# Mutating a nanobody against the archaeal transcription factor Pcc1

The target, Pcc1: MNSDAEIRIDTPNAGIICKSIGVEGKRSIPRTEVNIDCSDDNLTIRISASDINALRAAINSYMRWINLVMELLEMV

The starting nanobody: QVQLQESGGGLVQAGESLRLSCAASGGFSSFFAMGWFRQAPGKEREFVASITYNGIAFYAMDFVKGRFTISRDNSKNTLYLQMNSLKPEDTAVYYCAATNSSYIGIEDGDYRYWGQGTQVTVSS

The two are predicted to dock like this:
């Protein structure tokens, strides 16, 4: 694994977001590994990839998914 | 016209902390994402961290390893980078960047607006 990134969000809604992404959290992006850690007020997604393009794709996939979930939570 | 102005750089010794600030003015009330890049002498500019308007932060783990924290205050249009446990390899010009695109990346081209940079020098 040559490239790593970490997505962190501090929110009281971490549990809800983690449930939403946990069902879909193991995306099948070639040459990537994804670990998701959740606590009461924080979620952390660690993405490891051997290819910078795979890393970029995974980061943007998760960022868009999380952003959609957070926008939906604000609509309520 | 959008202007980004960095501040908070300087000369520090290894192990010390700095807090960088970036004030945004001249256009948008808030950007979709704001972030920090850095460029060491003789190297390409590289991604450090970014944060969206709703608080989703992401980091290049090789550079930061839990030492840097990005945050923003949307009411003041200001971006921050708290840099702890600084090392000589953190020496670089740090640039503030921003975008209104809903696509966030780790590349220079993913960010439309740029500051002039602030020098951070860490001596051993």

The site spans strand and helix surfaces of Pcc1. The binder's CDR2 loop and framework residue M61 pair with the backbone of target D4, E6 and R8. CDR2 side chains reach across to the helical surface, while CDR3 meets target I52, R56, N60 and M63. Numbering is sequential along each chain and follows no antibody scheme.

Every structure and every verdict on binding here is computed, not measured. Each step mutates the incumbent, the best design so far.

## Step 1: F58I

Binder F58, in CDR2, rests against target I7, I59 and M63. Judged against the starting design, F58I confers improved predicted binding and is kept. Isoleucine retains target I59 and M63 but leaves I7, and binder Y53 and I104 lose hydrogen bonds. A smaller hydrophobe may fit better, though the contacts alone do not explain the gain.

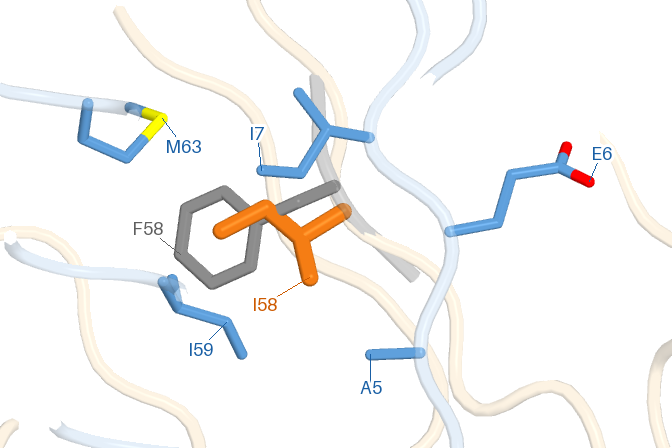
F58I beside target I7, I59 and M63, with the old side chain gray, the new orange and target residues blue. In every panel, a dashed line is a polar contact in that particular model; some don't hold up in repeat predictions, and the text doesn't count them.

## Step 2: I56V

Binder I56, in CDR2, touches target I9, M63, I66 and M70. With I56V, the modelled association seems to hold, and the incumbent stays. Valine gives up only target I66, suggesting that this contact is dispensable.

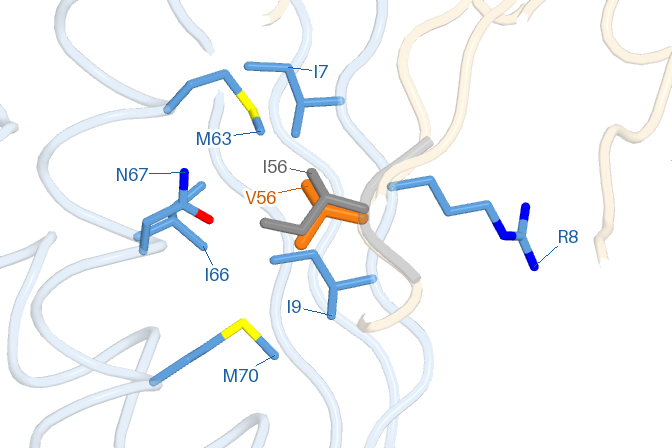
I56V among target I9, M63, I66 and M70.

## Step 3: Y103V

Binder Y103, in CDR3, only grazes target R56 and N60. Against the incumbent, Y103V likely ties on predicted binding and is set aside. Valine grazes the same pair, so the ring apparently adds little.

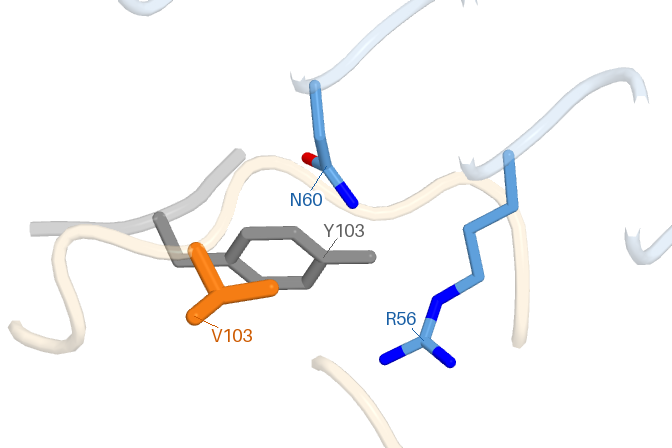
Y103V near target R56 and N60.

## Step 4: N54I

Binder N54, in CDR2, hydrogen-bonds to target N67. Computed binding deteriorates after N54I, so asparagine stays. Isoleucine contacts target M70 instead, and binder E107 reaches target I52. These contacts probably cannot repay the lost hydrogen bond.

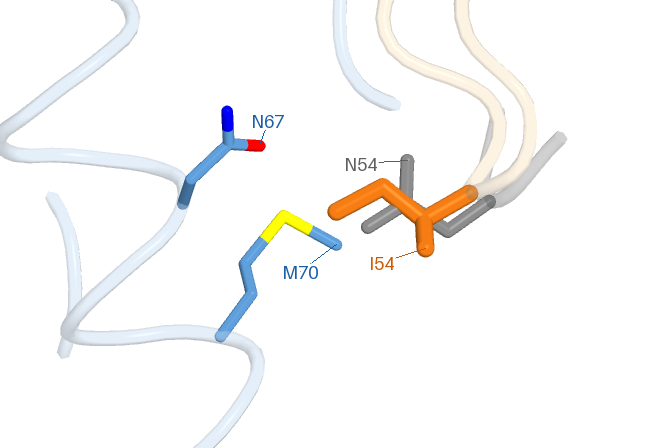
N54I beside target N67 and M70.

## Step 5: E107V

Binder E107, in CDR3, lies against target R56 and forms a salt bridge with it. Of the incumbent and the E107V variant, the better predicted binder is the variant, which takes over.

Valine touches target I52 and R56. Binder Y103 and I106 also settle against that arginine, and the binder I104 backbone regains its hydrogen bond to target N60. Arginine has a nonpolar stem, and closer packing around it may outweigh the salt bridge.

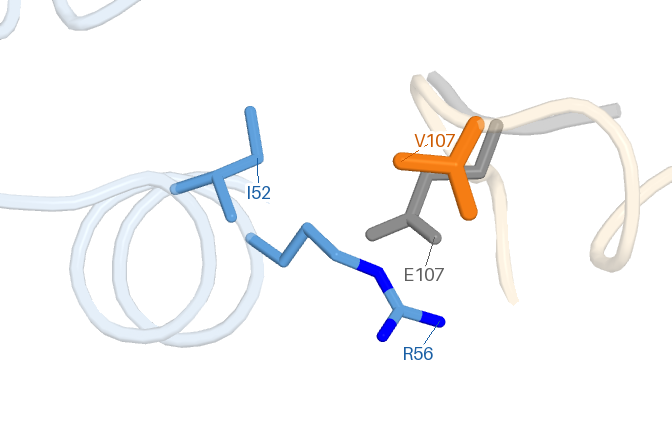
E107V beside target I52 and R56.

## Step 6: Y103M

Binder Y103 now contacts and hydrogen-bonds to target R56 and N60. Compared with the incumbent, the binder carrying Y103M shows no change in predicted affinity, and tyrosine stays. Methionine merely touches target N60, implying that those hydrogen bonds bring little net benefit.

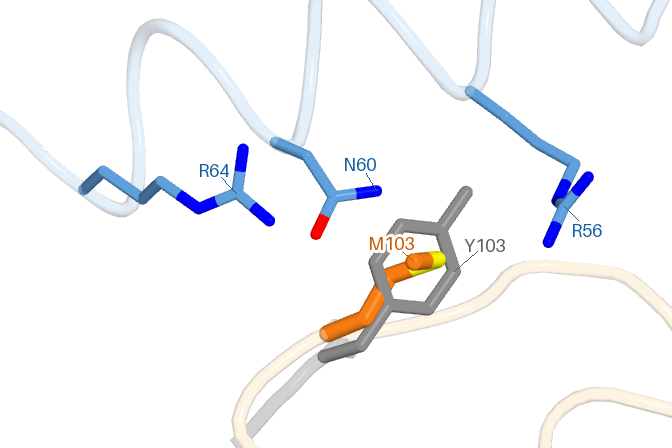
Y103M near target R56, N60 and R64.

## Step 7: I58H

Binder I58 sits against target I59 and M63. Judged against the incumbent, I58H confers greatly diminished predicted binding and is dropped. The variant cannot be placed reliably on the target, so its contacts are unknown. Burying a polar ring against these hydrophobes is plausibly costly.

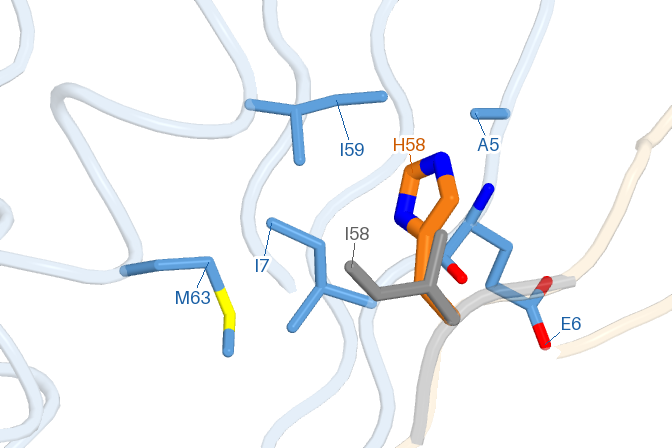
I58H overlaid on the incumbent's pose, near target I7, I59 and M63.

## Step 8: G55V and I56V

In CDR2, G55 skims target R8 and I9, while I56 meets target I9, M63, I66 and M70. With G55V and I56V, the modelled association seems to hold, and neither is kept. Binder V55 remains peripheral, and V56 again misses target I66. There appears to be room at position 55, but little to grip.

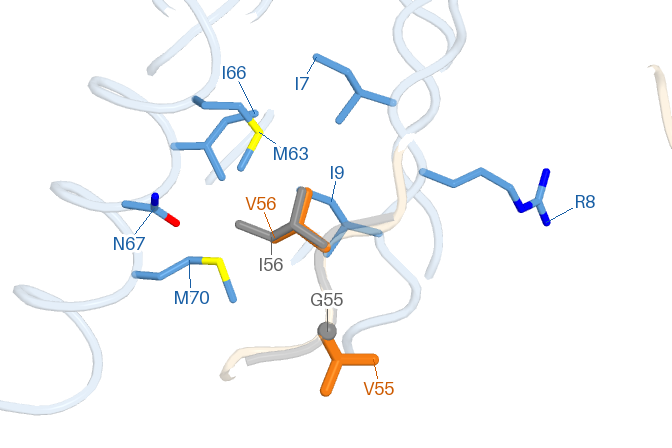
G55V and I56V near target R8, I9, M63, I66 and M70.

## Step 9: I106V

Binder I106, in CDR3, nestles among target I52, L55, R56 and I59. Against the incumbent, I106V likely ties on computed binding, so isoleucine stays. Valine retains target I52 and I59, which may be the contacts that matter most.

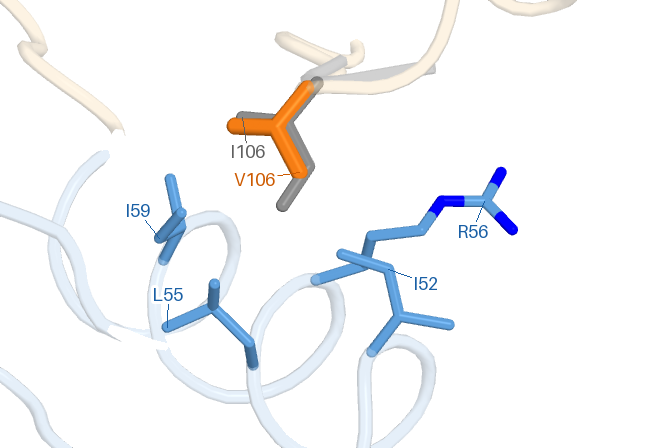
I106V among target I52, L55, R56 and I59.

## Step 10: N54F

Binder N54 still hydrogen-bonds to target N67. Predicted binding deteriorates after N54F, and the mutation is discarded. Phenylalanine finds no lasting contact. As with isoleucine, losing the amide-to-amide hydrogen bond is the likely cost.

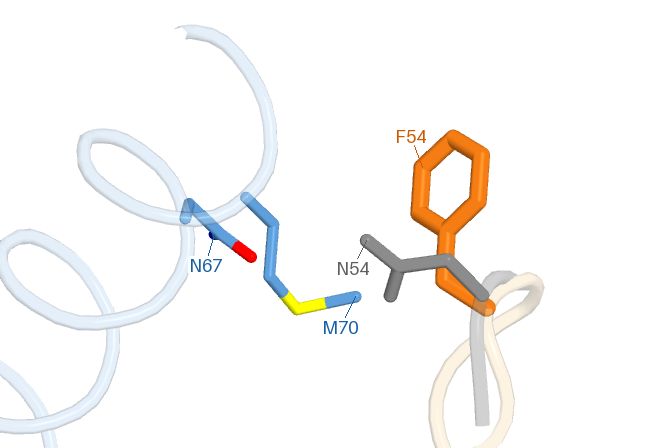
N54F beside target N67 and M70.

## Step 11: Y59F and V107L

Binder Y59, in CDR2, pairs with the backbone of target E6 and leans on target R8; binder V107 touches target I52 and R56. Of the incumbent and the variant with Y59F and V107L, neither is the better predicted binder, so the incumbent stands.

Phenylalanine keeps the backbone bond but leaves target R8, and leucine leaves target I52. Binder M61 loses its packing against the strand, binder K65 nears the similarly charged target R46, and binder D110 gains contact with target R56. These shifts may be minor or may offset one another.

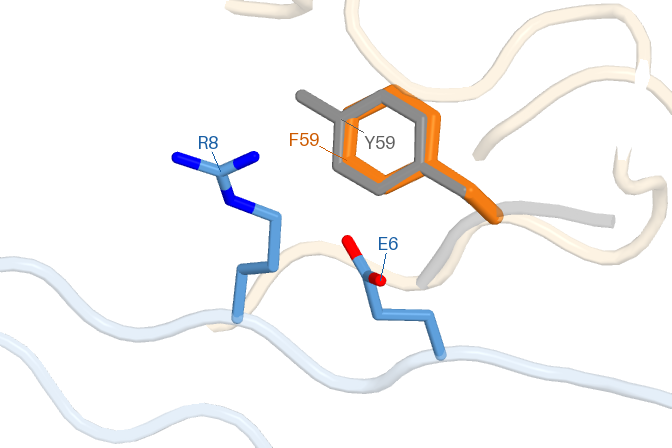
Y59F beside target E6 and R8.

## Step 12: Y59K

Binder Y59 again starts against target R8, backbone-bonded to target E6. Compared with the incumbent, the binder carrying Y59K shows a loss of predicted affinity and is dropped. Lysine keeps the backbone bond and adds packing and a salt bridge with target E6, but leaves R8. An aromatic ring probably suits this arginine's surroundings better than another positive charge does.

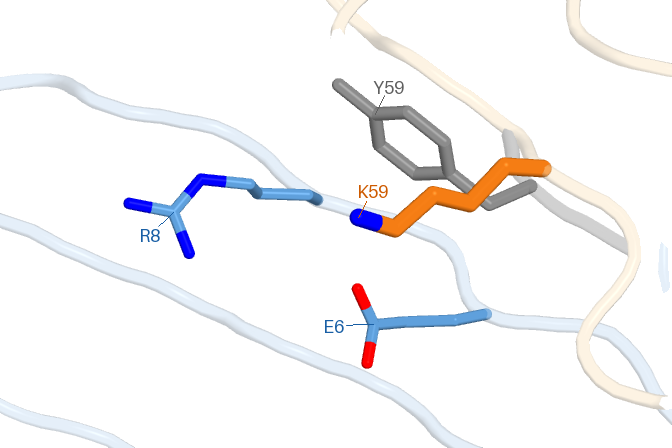
Y59K beside target E6 and R8.

## Step 13: I56K and I58H

Together, binder I56 and I58 cover target I9, I59, M63, I66 and M70. Judged against the incumbent, I56K with I58H confers greatly diminished computed binding, and both are discarded. No trustworthy arrangement of the complex emerges. Lysine may suit this nonpolar patch poorly, but I58H alone causes a large loss, so the effect of I56K is unresolved.

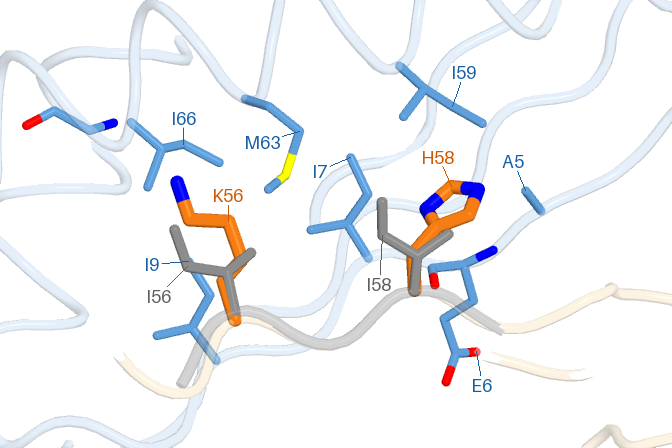
I56K and I58H overlaid on the incumbent's pose, near target I9, I59, M63 and I66.

## Step 14: I56F and Y103M

Binder I56 touches target I9, M63, I66 and M70, and binder Y103 hydrogen-bonds to target R56 and N60. With I56F and Y103M, the predicted association seems to hold, leaving the incumbent in place. Phenylalanine keeps the old contacts and adds target N67, while methionine touches only target N60. Position 56 apparently accepts hydrophobes of varied size.

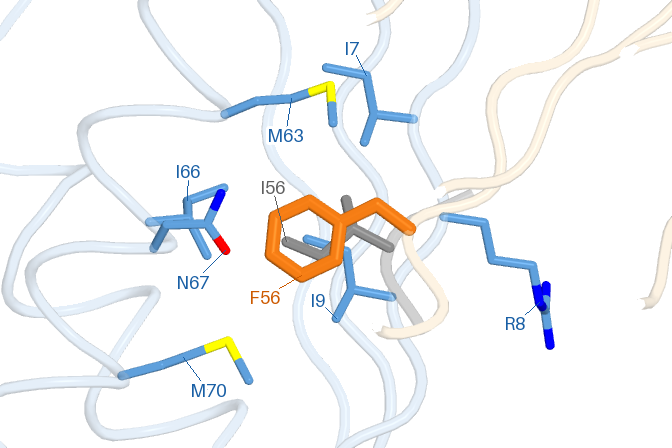
I56F among target I9, M63, I66, N67 and M70.

## Step 15: Y59R and D110I

Binder Y59 leans on target R8, and D110, in CDR3, forms a salt bridge with target R56. Against the incumbent, Y59R with D110I likely loses heavily on predicted binding, and neither is kept.

Arginine, like lysine, trades target R8 for a salt bridge with E6, and isoleucine makes no stable contact. Binder N54 loses its bond to target N67, and binder Y103 releases target R56. Both loops appear disturbed, but the blame cannot be divided between the mutations.

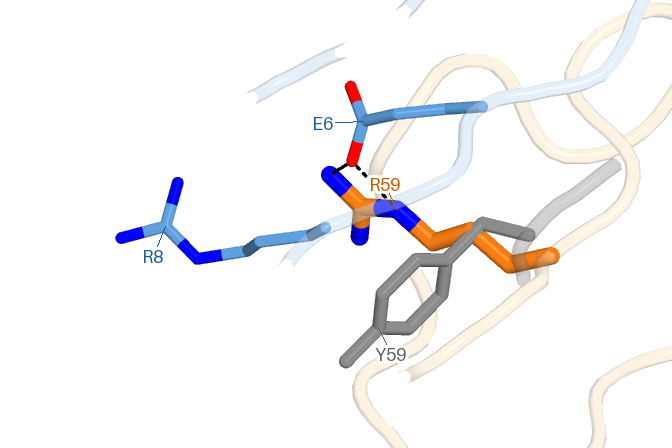
Y59R beside target E6 and R8.

## Step 16: I104S

Binder I104, in CDR3, touches target M63 and hydrogen-bonds through its backbone to target N60. Computed binding improves after I104S, giving a new incumbent. Serine only brushes target I59, and binder Y103 loses its hydrogen bond to target R56. The contacts do not explain the gain, although a smaller residue might ease crowding.

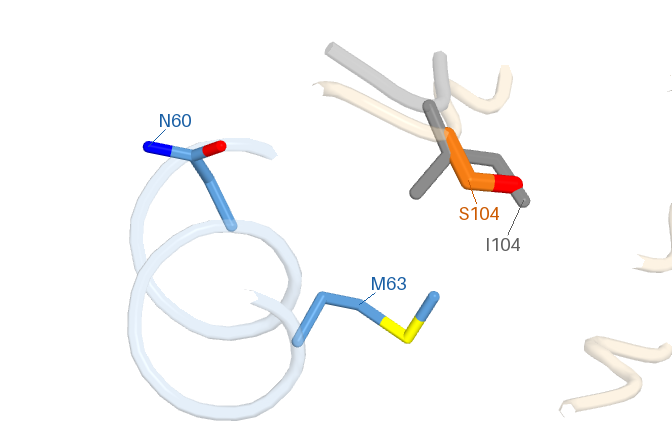
I104S near target N60 and M63.

## Step 17: A57Q and Y103G

Binder A57, in CDR2, pairs with the backbone of target R8, and binder Y103 rests on target N60. Of the incumbent and the variant with A57Q and Y103G, the better predicted binder is the variant, so both mutations are kept.

Glutamine preserves the pairing, lies along target R8 and hydrogen-bonds to target D10. Glycine scarcely reaches target N60 and M63, and binder F32, in CDR1, replaces binder I58 against that methionine. The added strand contacts, the repacking or both could be responsible, since neither mutation is tested alone.

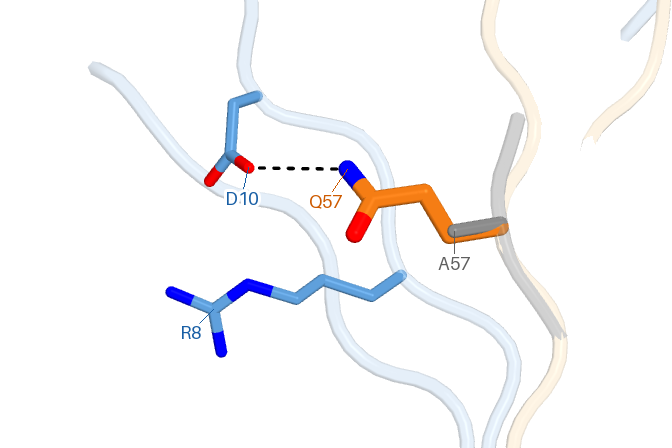
A57Q beside target R8 and D10.

## The design carrying A57Q, F58I, Y103G, I104S and E107V

The best design overall: QVQLQESGGGLVQAGESLRLSCAASGGFSSFFAMGWFRQAPGKEREFVASITYNGIQIYAMDFVKGRFTISRDNSKNTLYLQMNSLKPEDTAVYYCAATNSSGSGIVDGDYRYWGQGTQVTVSS

It is predicted to bind far better than the starting nanobody, and its interface is modelled with confidence. In this complex, binder S104 contacts target R56 and I59 and makes a backbone hydrogen bond to target N60.

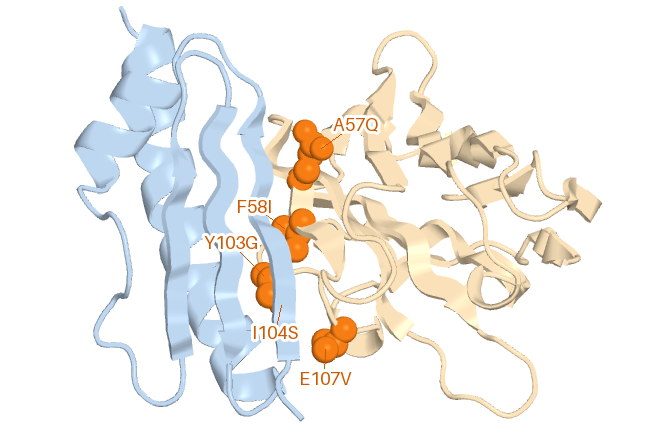
The final complex, with the target pale blue, the binder pale orange and side chains that differ from the start as orange spheres.

## What Pcc1 wants from a binder

The predictions favor a CDR2 that pairs with the target strand while presenting hydrophobes to the patch around target I59 and M63. Binder position 58 does best with isoleucine among the residues tried, whereas 56 accepts valine, isoleucine or phenylalanine. Around them, the predictions prefer asparagine at 54, facing target N67, and an aromatic ring at 59.

In CDR3, they favor aliphatic side chains at 106 and 107, near target I52 and R56, and serine over isoleucine at 104. Glycine at 103 is favored jointly with glutamine at 57 in CDR2. Binder D110 supplies a salt bridge to target R56, though its separate value is untested.

The predictions argue against histidine at binder position 58, large hydrophobes at 54 and positive charge at 59, even when that charge adds a salt bridge.